Interviewer: The target is a helix-turn-helix domain-containing protein from Alphaproteobacteria, and the binder is a nanobody. Each chain is numbered sequentially.

Target sequence: MGAAARGRSDIQAEYLTPEQVAKLTGFSPKALESRRYKGTGPKCHRIGRRVRYHIDDVRAWIESGGAPR

Starting binder sequence: QVQLQESGGGLVQAGGSLRLSCAASGRTSSIKIMGWFRQAPGKEREFVATIFGDPDVTYYTDSVKGRFTISRDNAKNTVYLQMNSLKPDDTAVYYCAALAPKETDEGYDPLEFYWGQGTQVTVSS

Designer: The structures and binding effects discussed here are all computed predictions; none has been measured.

Interviewer: In the first step, the starting design is the template. Should Y108N with L111M be avoided?

Designer: Yes, predicted binding drops, so the template stays as it was. Both positions are in CDR3. The binder's Y108 packs against target S9 and Q12, while N108 reaches only R8. M111 keeps L111's contacts with A13 and L16 and its backbone hydrogen bond to Q20, and adds I55. The likelier weak point is therefore asparagine, which is smaller than tyrosine and not aromatic, but the pair doesn't separate the two effects.

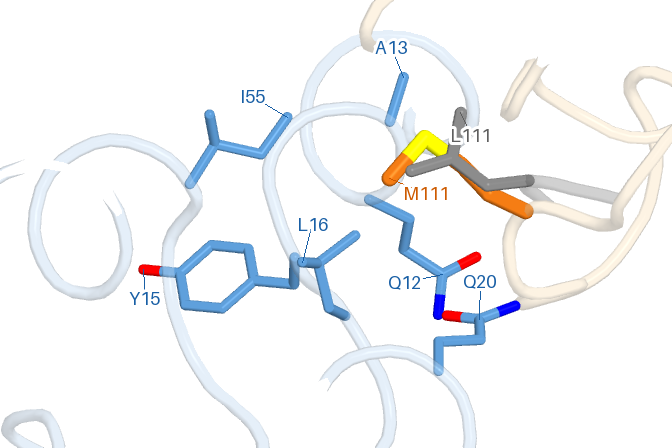
L111M in close-up, with the old side chain gray, the new one orange and target residues including A13, L16, Q20 and I55 blue. Throughout, dashed lines are the polar contacts of just the one model drawn; a bond that most other predictions lack is treated as absent in the text.

Interviewer: Compared with the template, has the version with F52L and G107D improved predicted binding?

Designer: No, it is on a par, and the template is kept. In CDR2, F52 packs on I55, V58 and I62 of the target. L52 gives up I55 but holds V58 and I62 and touches R59. Leucine is still hydrophobic, which probably helps it stand in for phenylalanine. In CDR3, G107 makes only marginal contact with R8 and S9, and D107 is just as marginal against Q12. Nearby, the binder's D109 gains a salt bridge with target R52.

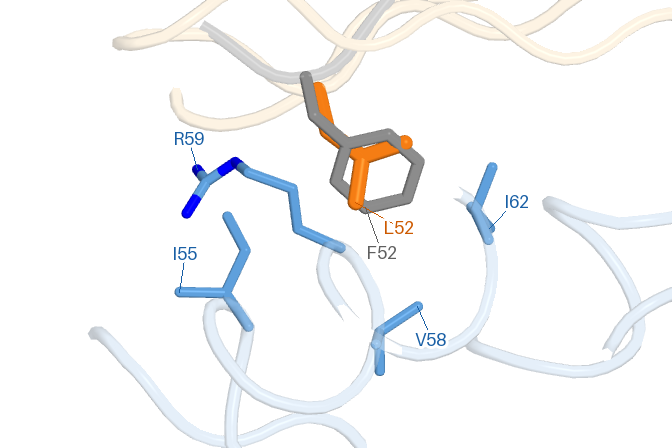
F52L in close-up beside target residues I55, V58, R59 and I62.

Interviewer: Would the F52P, D54E variant be predicted to bind less well than the template?

Designer: Yes, far less well, so neither mutation is carried forward. Both residues are in CDR2. F52 offers a broad hydrophobic surface to I55, V58 and I62, and D54 makes a backbone hydrogen bond to R59. The model finds no dependable placement for the variant, so its new contacts can't be read. Proline is smaller and more rigid than phenylalanine, which may matter here, but the pair leaves the blame shared.

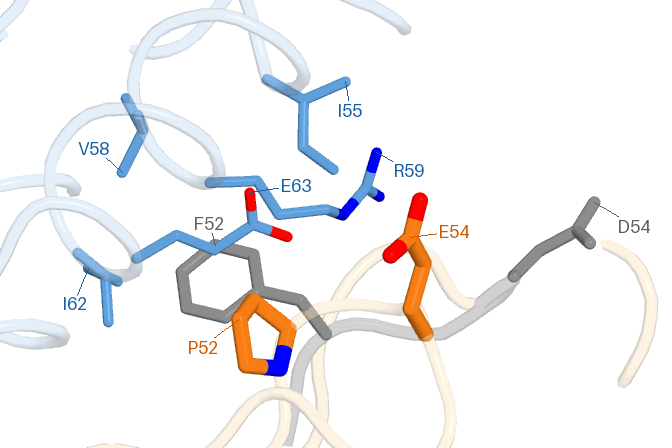
F52P and D54E in close-up, near target residues I55, V58, R59 and I62.

Interviewer: What consequence do F52M and L111F have for predicted binding?

Designer: It becomes much weaker, and the template doesn't change. M52 retains V58 and picks up R59, but loses I55 and I62. F111 keeps A13, L16 and the backbone hydrogen bond to Q20, and adds E14 and Y15. Since position 111 gains contact, the thinner hydrophobic contact at 52 is the likelier problem, though that is an inference from a pair. P55 also loses its backbone hydrogen bond to R59.

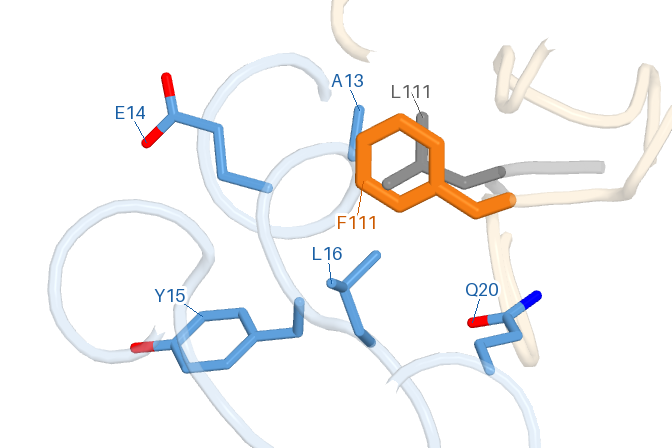
L111F in close-up, with target residues A13, E14, Y15, L16 and Q20.

Interviewer: Does Y108R compromise predicted recognition of the target?

Designer: No, recognition is about the same, and the template stands. Y108 packs on S9 and Q12, whereas R108 only grazes S9. Elsewhere, F52 loses I55 and L111 loses L16, while the side chain of T50, in CDR2, gains a hydrogen bond to the backbone of L24. That gain may offset the losses, but the contacts don't settle it. As a single mutation, this does suggest that tyrosine isn't essential at 108 in this template.

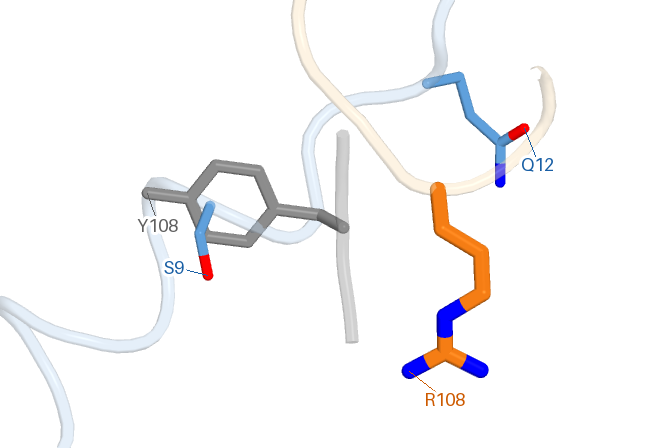
Y108R in close-up, facing target residues S9 and Q12.

Interviewer: Should G53M be avoided?

Designer: No, it is predicted to boost binding, and M53 joins the template. In CDR2, G53 hardly meets R59 on the target's helix; M53 makes a backbone hydrogen bond to it. P55 now packs on R59 as well, I33 in CDR1 reaches L16, and T50's side chain bonds to the backbone of L24. The mutation stands alone, so the gain is its own. How the methionine side chain contributes is less clear, because its listed bond comes from the backbone.

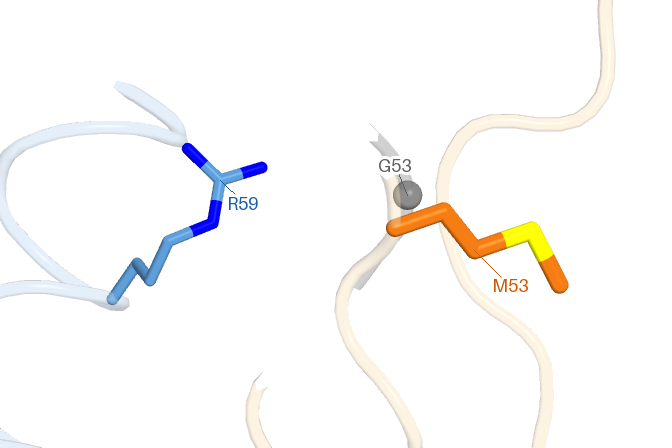
G53M in close-up, next to target residue R59.

Interviewer: Set against this new template, do L99F and L111S improve predicted binding?

Designer: No, it declines sharply, and both are dropped. In CDR3, F99 keeps L99's contact with L16 and adds I55. L111 packs on A13, E14 and I55 and has a backbone hydrogen bond to Q20; S111 scarcely touches Q20. A small, polar serine probably can't replace that hydrophobic contact. Still, the whole binder shifts on the target, and I33 and the framework's W115 lose contacts too, so the cause isn't isolated.

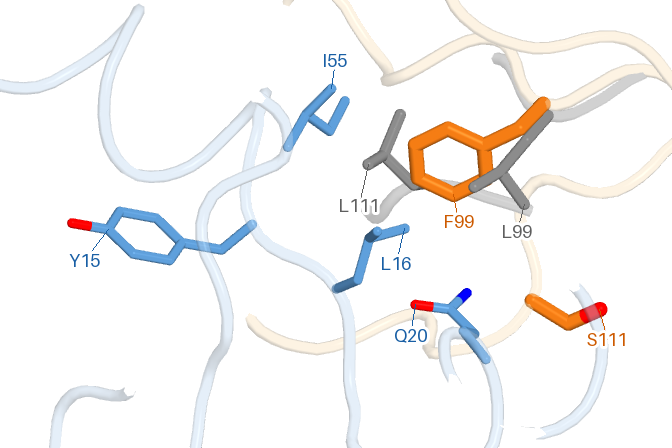
L99F and L111S in close-up, the old binder laid onto the new pose, with target residues Y15, L16, Q20 and I55.

Interviewer: Would a variant with I33L and L111K be predicted to bind less well than the template?

Designer: Yes, much less well; the template is retained. I33 packs on L16 and L24, and L111 sits against A13, E14 and I55. The variant has no reliable modelled placement, so nothing can be said about its contacts. Lysine brings a positive charge to a largely hydrophobic spot, a plausible reason for the loss. I33L is a milder change, but its share is unknown.

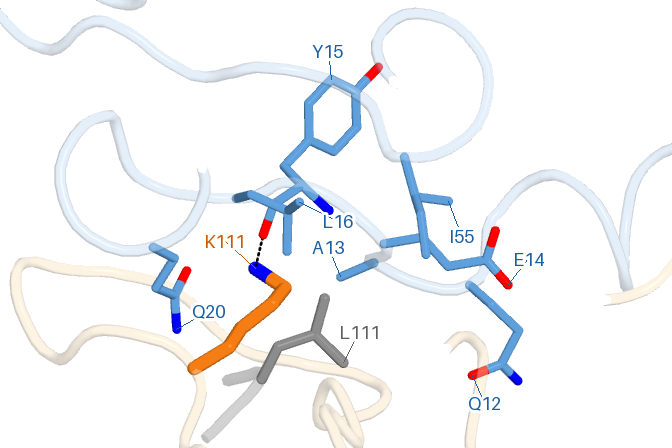
L111K in close-up, with target residues A13, E14, L16, Q20 and I55.

Interviewer: What consequence do Y59E and Y108F have for predicted binding?

Designer: Essentially none, and the template remains. Y59, in CDR2, packs on T25, I62 and A67, and its side chain hydrogen-bonds to the backbone of P68. E59 keeps only I62 and A67. F108 retains Q12 but loses R8. F52 gains L24, which may compensate in part; otherwise the contacts don't explain why these losses cost so little.

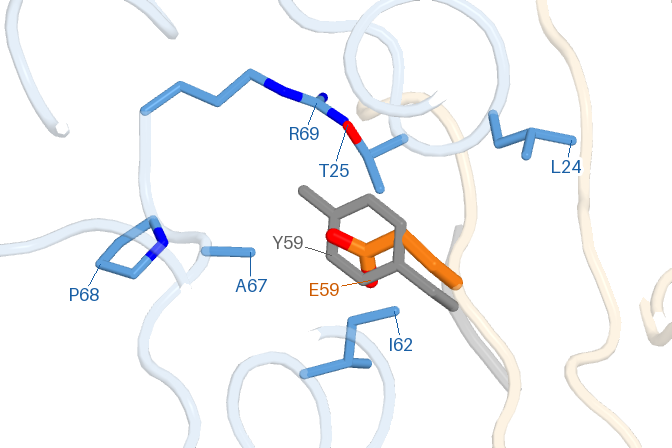
Y59E in close-up, among target residues T25, I62, A67 and P68.

Interviewer: Do D54S and P55G compromise predicted recognition?

Designer: No, it is unaffected, though neither mutation is adopted. D54 makes slight contact with R59, and S54 does the same. P55 packs on R59 and gives it a backbone hydrogen bond; G55 has no steady contact with the target. M53's backbone bond to R59 disappears as well. The level result suggests that these R59 contacts are not decisive together, but the contacts don't show what makes up for them.

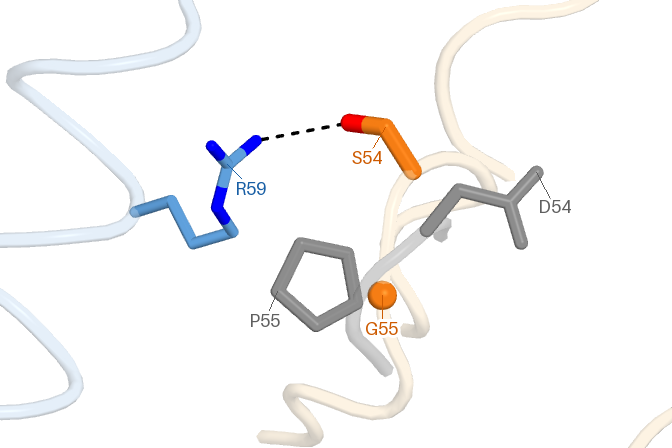
D54S and P55G in close-up, by target residue R59.

Interviewer: Should T50Y with F52N be avoided?

Designer: Yes, predicted binding falls steeply, and the template is unchanged. T50's side chain bonds to the backbone of L24, while F52 packs on I55, V58, R59 and I62. The model can't place this variant dependably. Asparagine is polar and smaller than phenylalanine, so it probably suits this hydrophobic patch poorly. Tyrosine's bulk at 50 could also contribute, and the pair can't say which matters more.

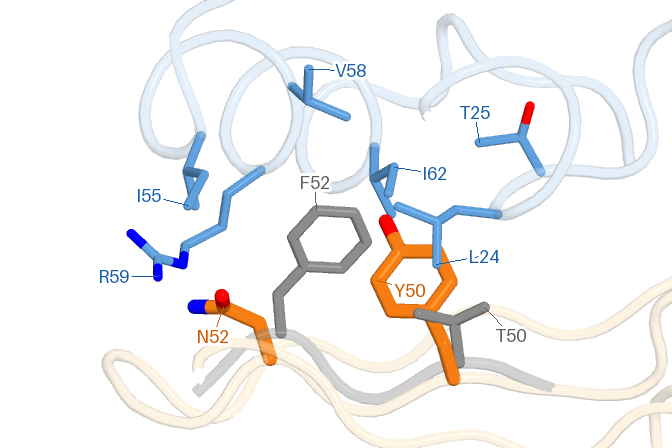
T50Y and F52N in close-up, laid onto the earlier design's pose, with target residues L24, I55, V58 and I62.

Interviewer: Compared with the template, do K32R and F113E improve predicted binding?

Designer: Yes, it improves, and both enter the template. In CDR1, K32 packs on I55; R32 also packs on E14 and forms a salt bridge with it. In CDR3, F113 packs on Q20, K23 and L24, while E113 trades that packing for a hydrogen bond to Q20 and a salt bridge with K23. Opposite charges now meet at both sites, a likely source of the gain, but the two contributions aren't separated.

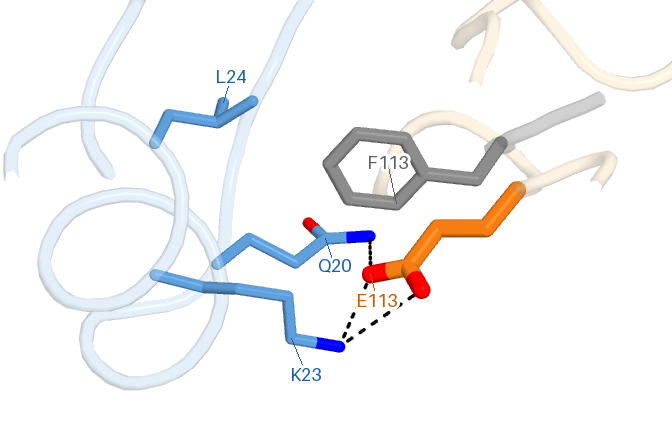
F113E in close-up, with target residues Q20, K23 and L24.

Interviewer: With those two in place, would Y59L and L111F be predicted to bind less well?

Designer: No, better, so both are carried forward. L59 keeps Y59's packing on T25, I62 and A67 but loses the side chain's hydrogen bond to the backbone of A67. F111 retains E14, L16 and the backbone hydrogen bonds to Y15 and Q20, and adds I55. The larger aromatic side chain probably helps through that extra hydrophobic contact, though Y59L may share the credit. L111F also appears in a much weaker earlier variant, alongside F52M, so its effect depends on its company or setting.

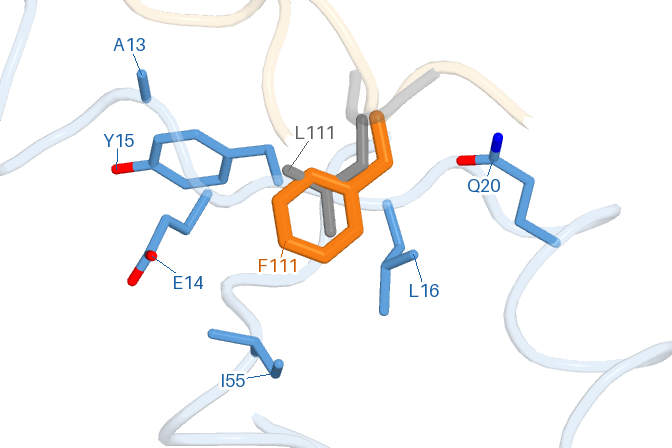
L111F in close-up, with target residues E14, Y15, L16, Q20 and I55.

Interviewer: What consequence do V57T and E113F have for predicted binding?

Designer: It becomes weaker, and the template keeps V57 and E113. In CDR2, T57 holds V57's contacts with R59, I62 and E63 and adds a hydrogen bond to E63. F113 regains packing on Q20, K23 and L24 but gives up the salt bridge with K23 and the hydrogen bond to Q20. Losing that charge pairing is the likelier cause, although the mutations come together.

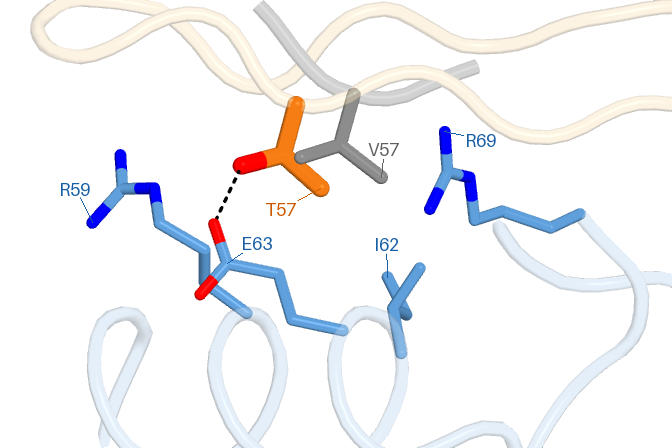
V57T in close-up, beside target residues R59, I62 and E63.

Interviewer: Do R32P and P101E compromise predicted recognition?

Designer: Yes, severely, and neither is kept. R32 packs on E14 and I55 and forms a salt bridge with E14; P32 keeps only I55. In CDR3, P101 packs on A13, but E101 barely reaches it. F111 also loses its backbone hydrogen bond with Y15. Proline has no charge to pair with E14, a likely part of the loss, with P101E's share unresolved.

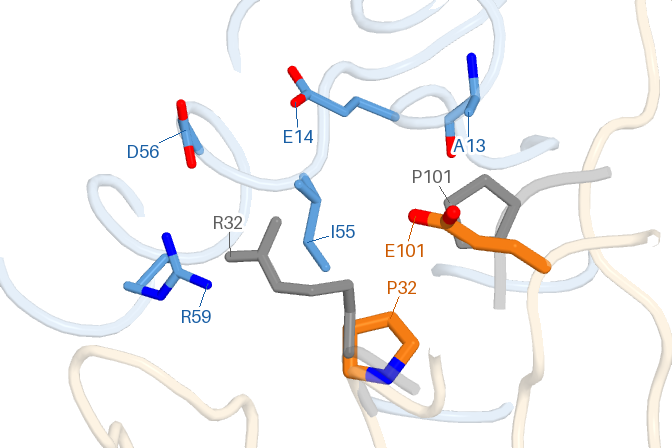
R32P and P101E in close-up, with target residues A13, E14, I55 and R59.

Interviewer: Should L99S with Y108S be avoided?

Designer: Yes, predicted binding drops sharply, and the template stays. L99 packs on L24. Y108 now packs on Y15 and I47 and makes a backbone hydrogen bond to R52. The variant has no trustworthy modelled placement. Two small, polar serines probably supply too little hydrophobic contact, but the pair doesn't show which loss weighs more.

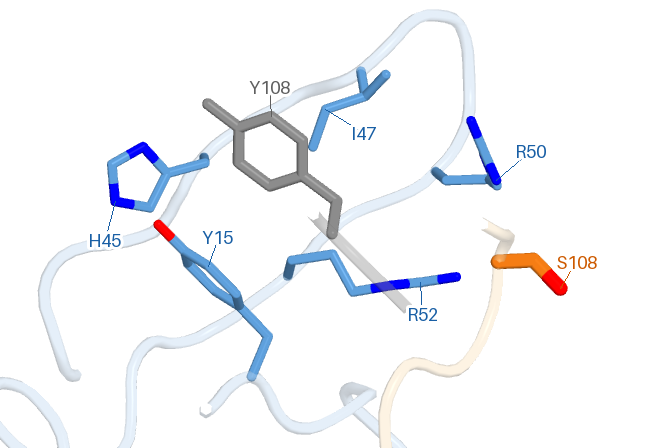
Y108S in close-up, laid onto the earlier design's pose, with target residues Y15, I47 and R52.

Interviewer: Compared with the template, do P55G and D105P improve predicted binding?

Designer: No, it is on a par, and the template is retained. G55 again loses P55's packing and backbone hydrogen bond to R59, and M53's backbone bond to R59 goes too. P105, in CDR3, still packs on A13, as D105 does. That preserved contact may help explain the level result.

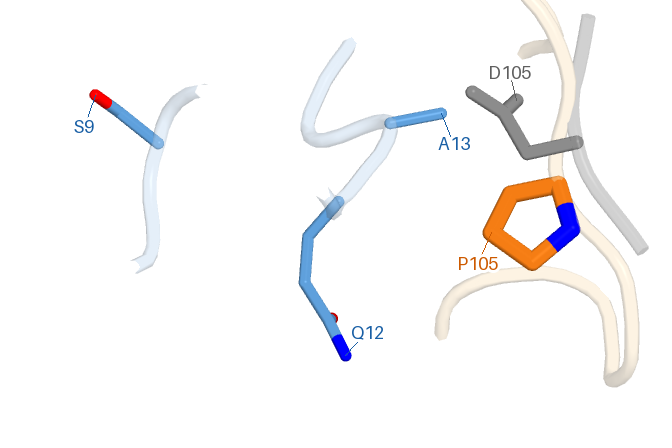
D105P in close-up, near target residues S9, Q12 and A13.

Interviewer: Which design is the overall best?

Designer: The template that carries G53M, K32R, F113E, Y59L and L111F. It is predicted to bind far better than the starting design.

Final binder sequence: QVQLQESGGGLVQAGGSLRLSCAASGRTSSIRIMGWFRQAPGKEREFVATIFMDPDVTLYTDSVKGRFTISRDNAKNTVYLQMNSLKPDDTAVYYCAALAPKETDEGYDPFEEYWGQGTQVTVSS

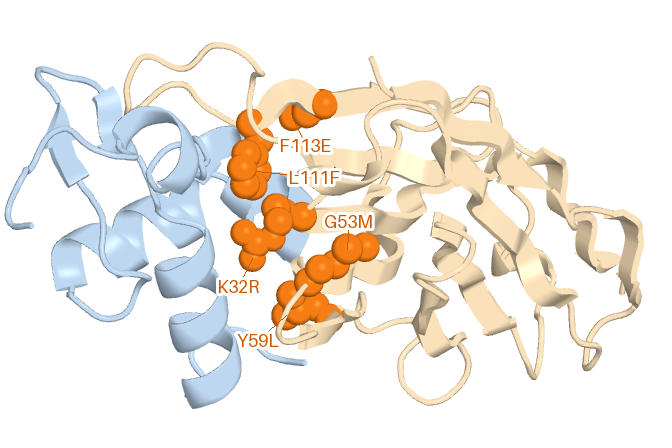
The whole final complex, with the target pale blue, the binder pale orange and the side chains that differ from the start shown as orange spheres.

Interviewer: What does this target want from a binder?

Designer: The predictions favor a hydrophobic core flanked by matched charges. At 52, keep phenylalanine against L24, I55, V58 and I62. Leucine is tolerated in one pair, while methionine, proline and asparagine all appear in much weaker ones. At 111, phenylalanine suits the final setting, touching E14, L16 and I55; serine and lysine look risky. I33 and L99 add hydrophobic contact, and L59 packs well on T25, I62 and A67.

For charge, R32 faces E14 and E113 faces K23. The gain on introducing both, and the losses in pairs that remove either, point the same way, though no step isolates them. M53 has the clearest support, since it improves the prediction alone.

Some positions are forgiving. P55G is neutral in two pairs, so R59 contacts there seem expendable. Position 108 tolerates arginine in the starting design and phenylalanine in a later pair, but the asparagine and serine pairs lose. Above all, avoid putting small polar residues or an unmatched charge into the hydrophobic core, and treat lessons drawn from paired mutations as provisional.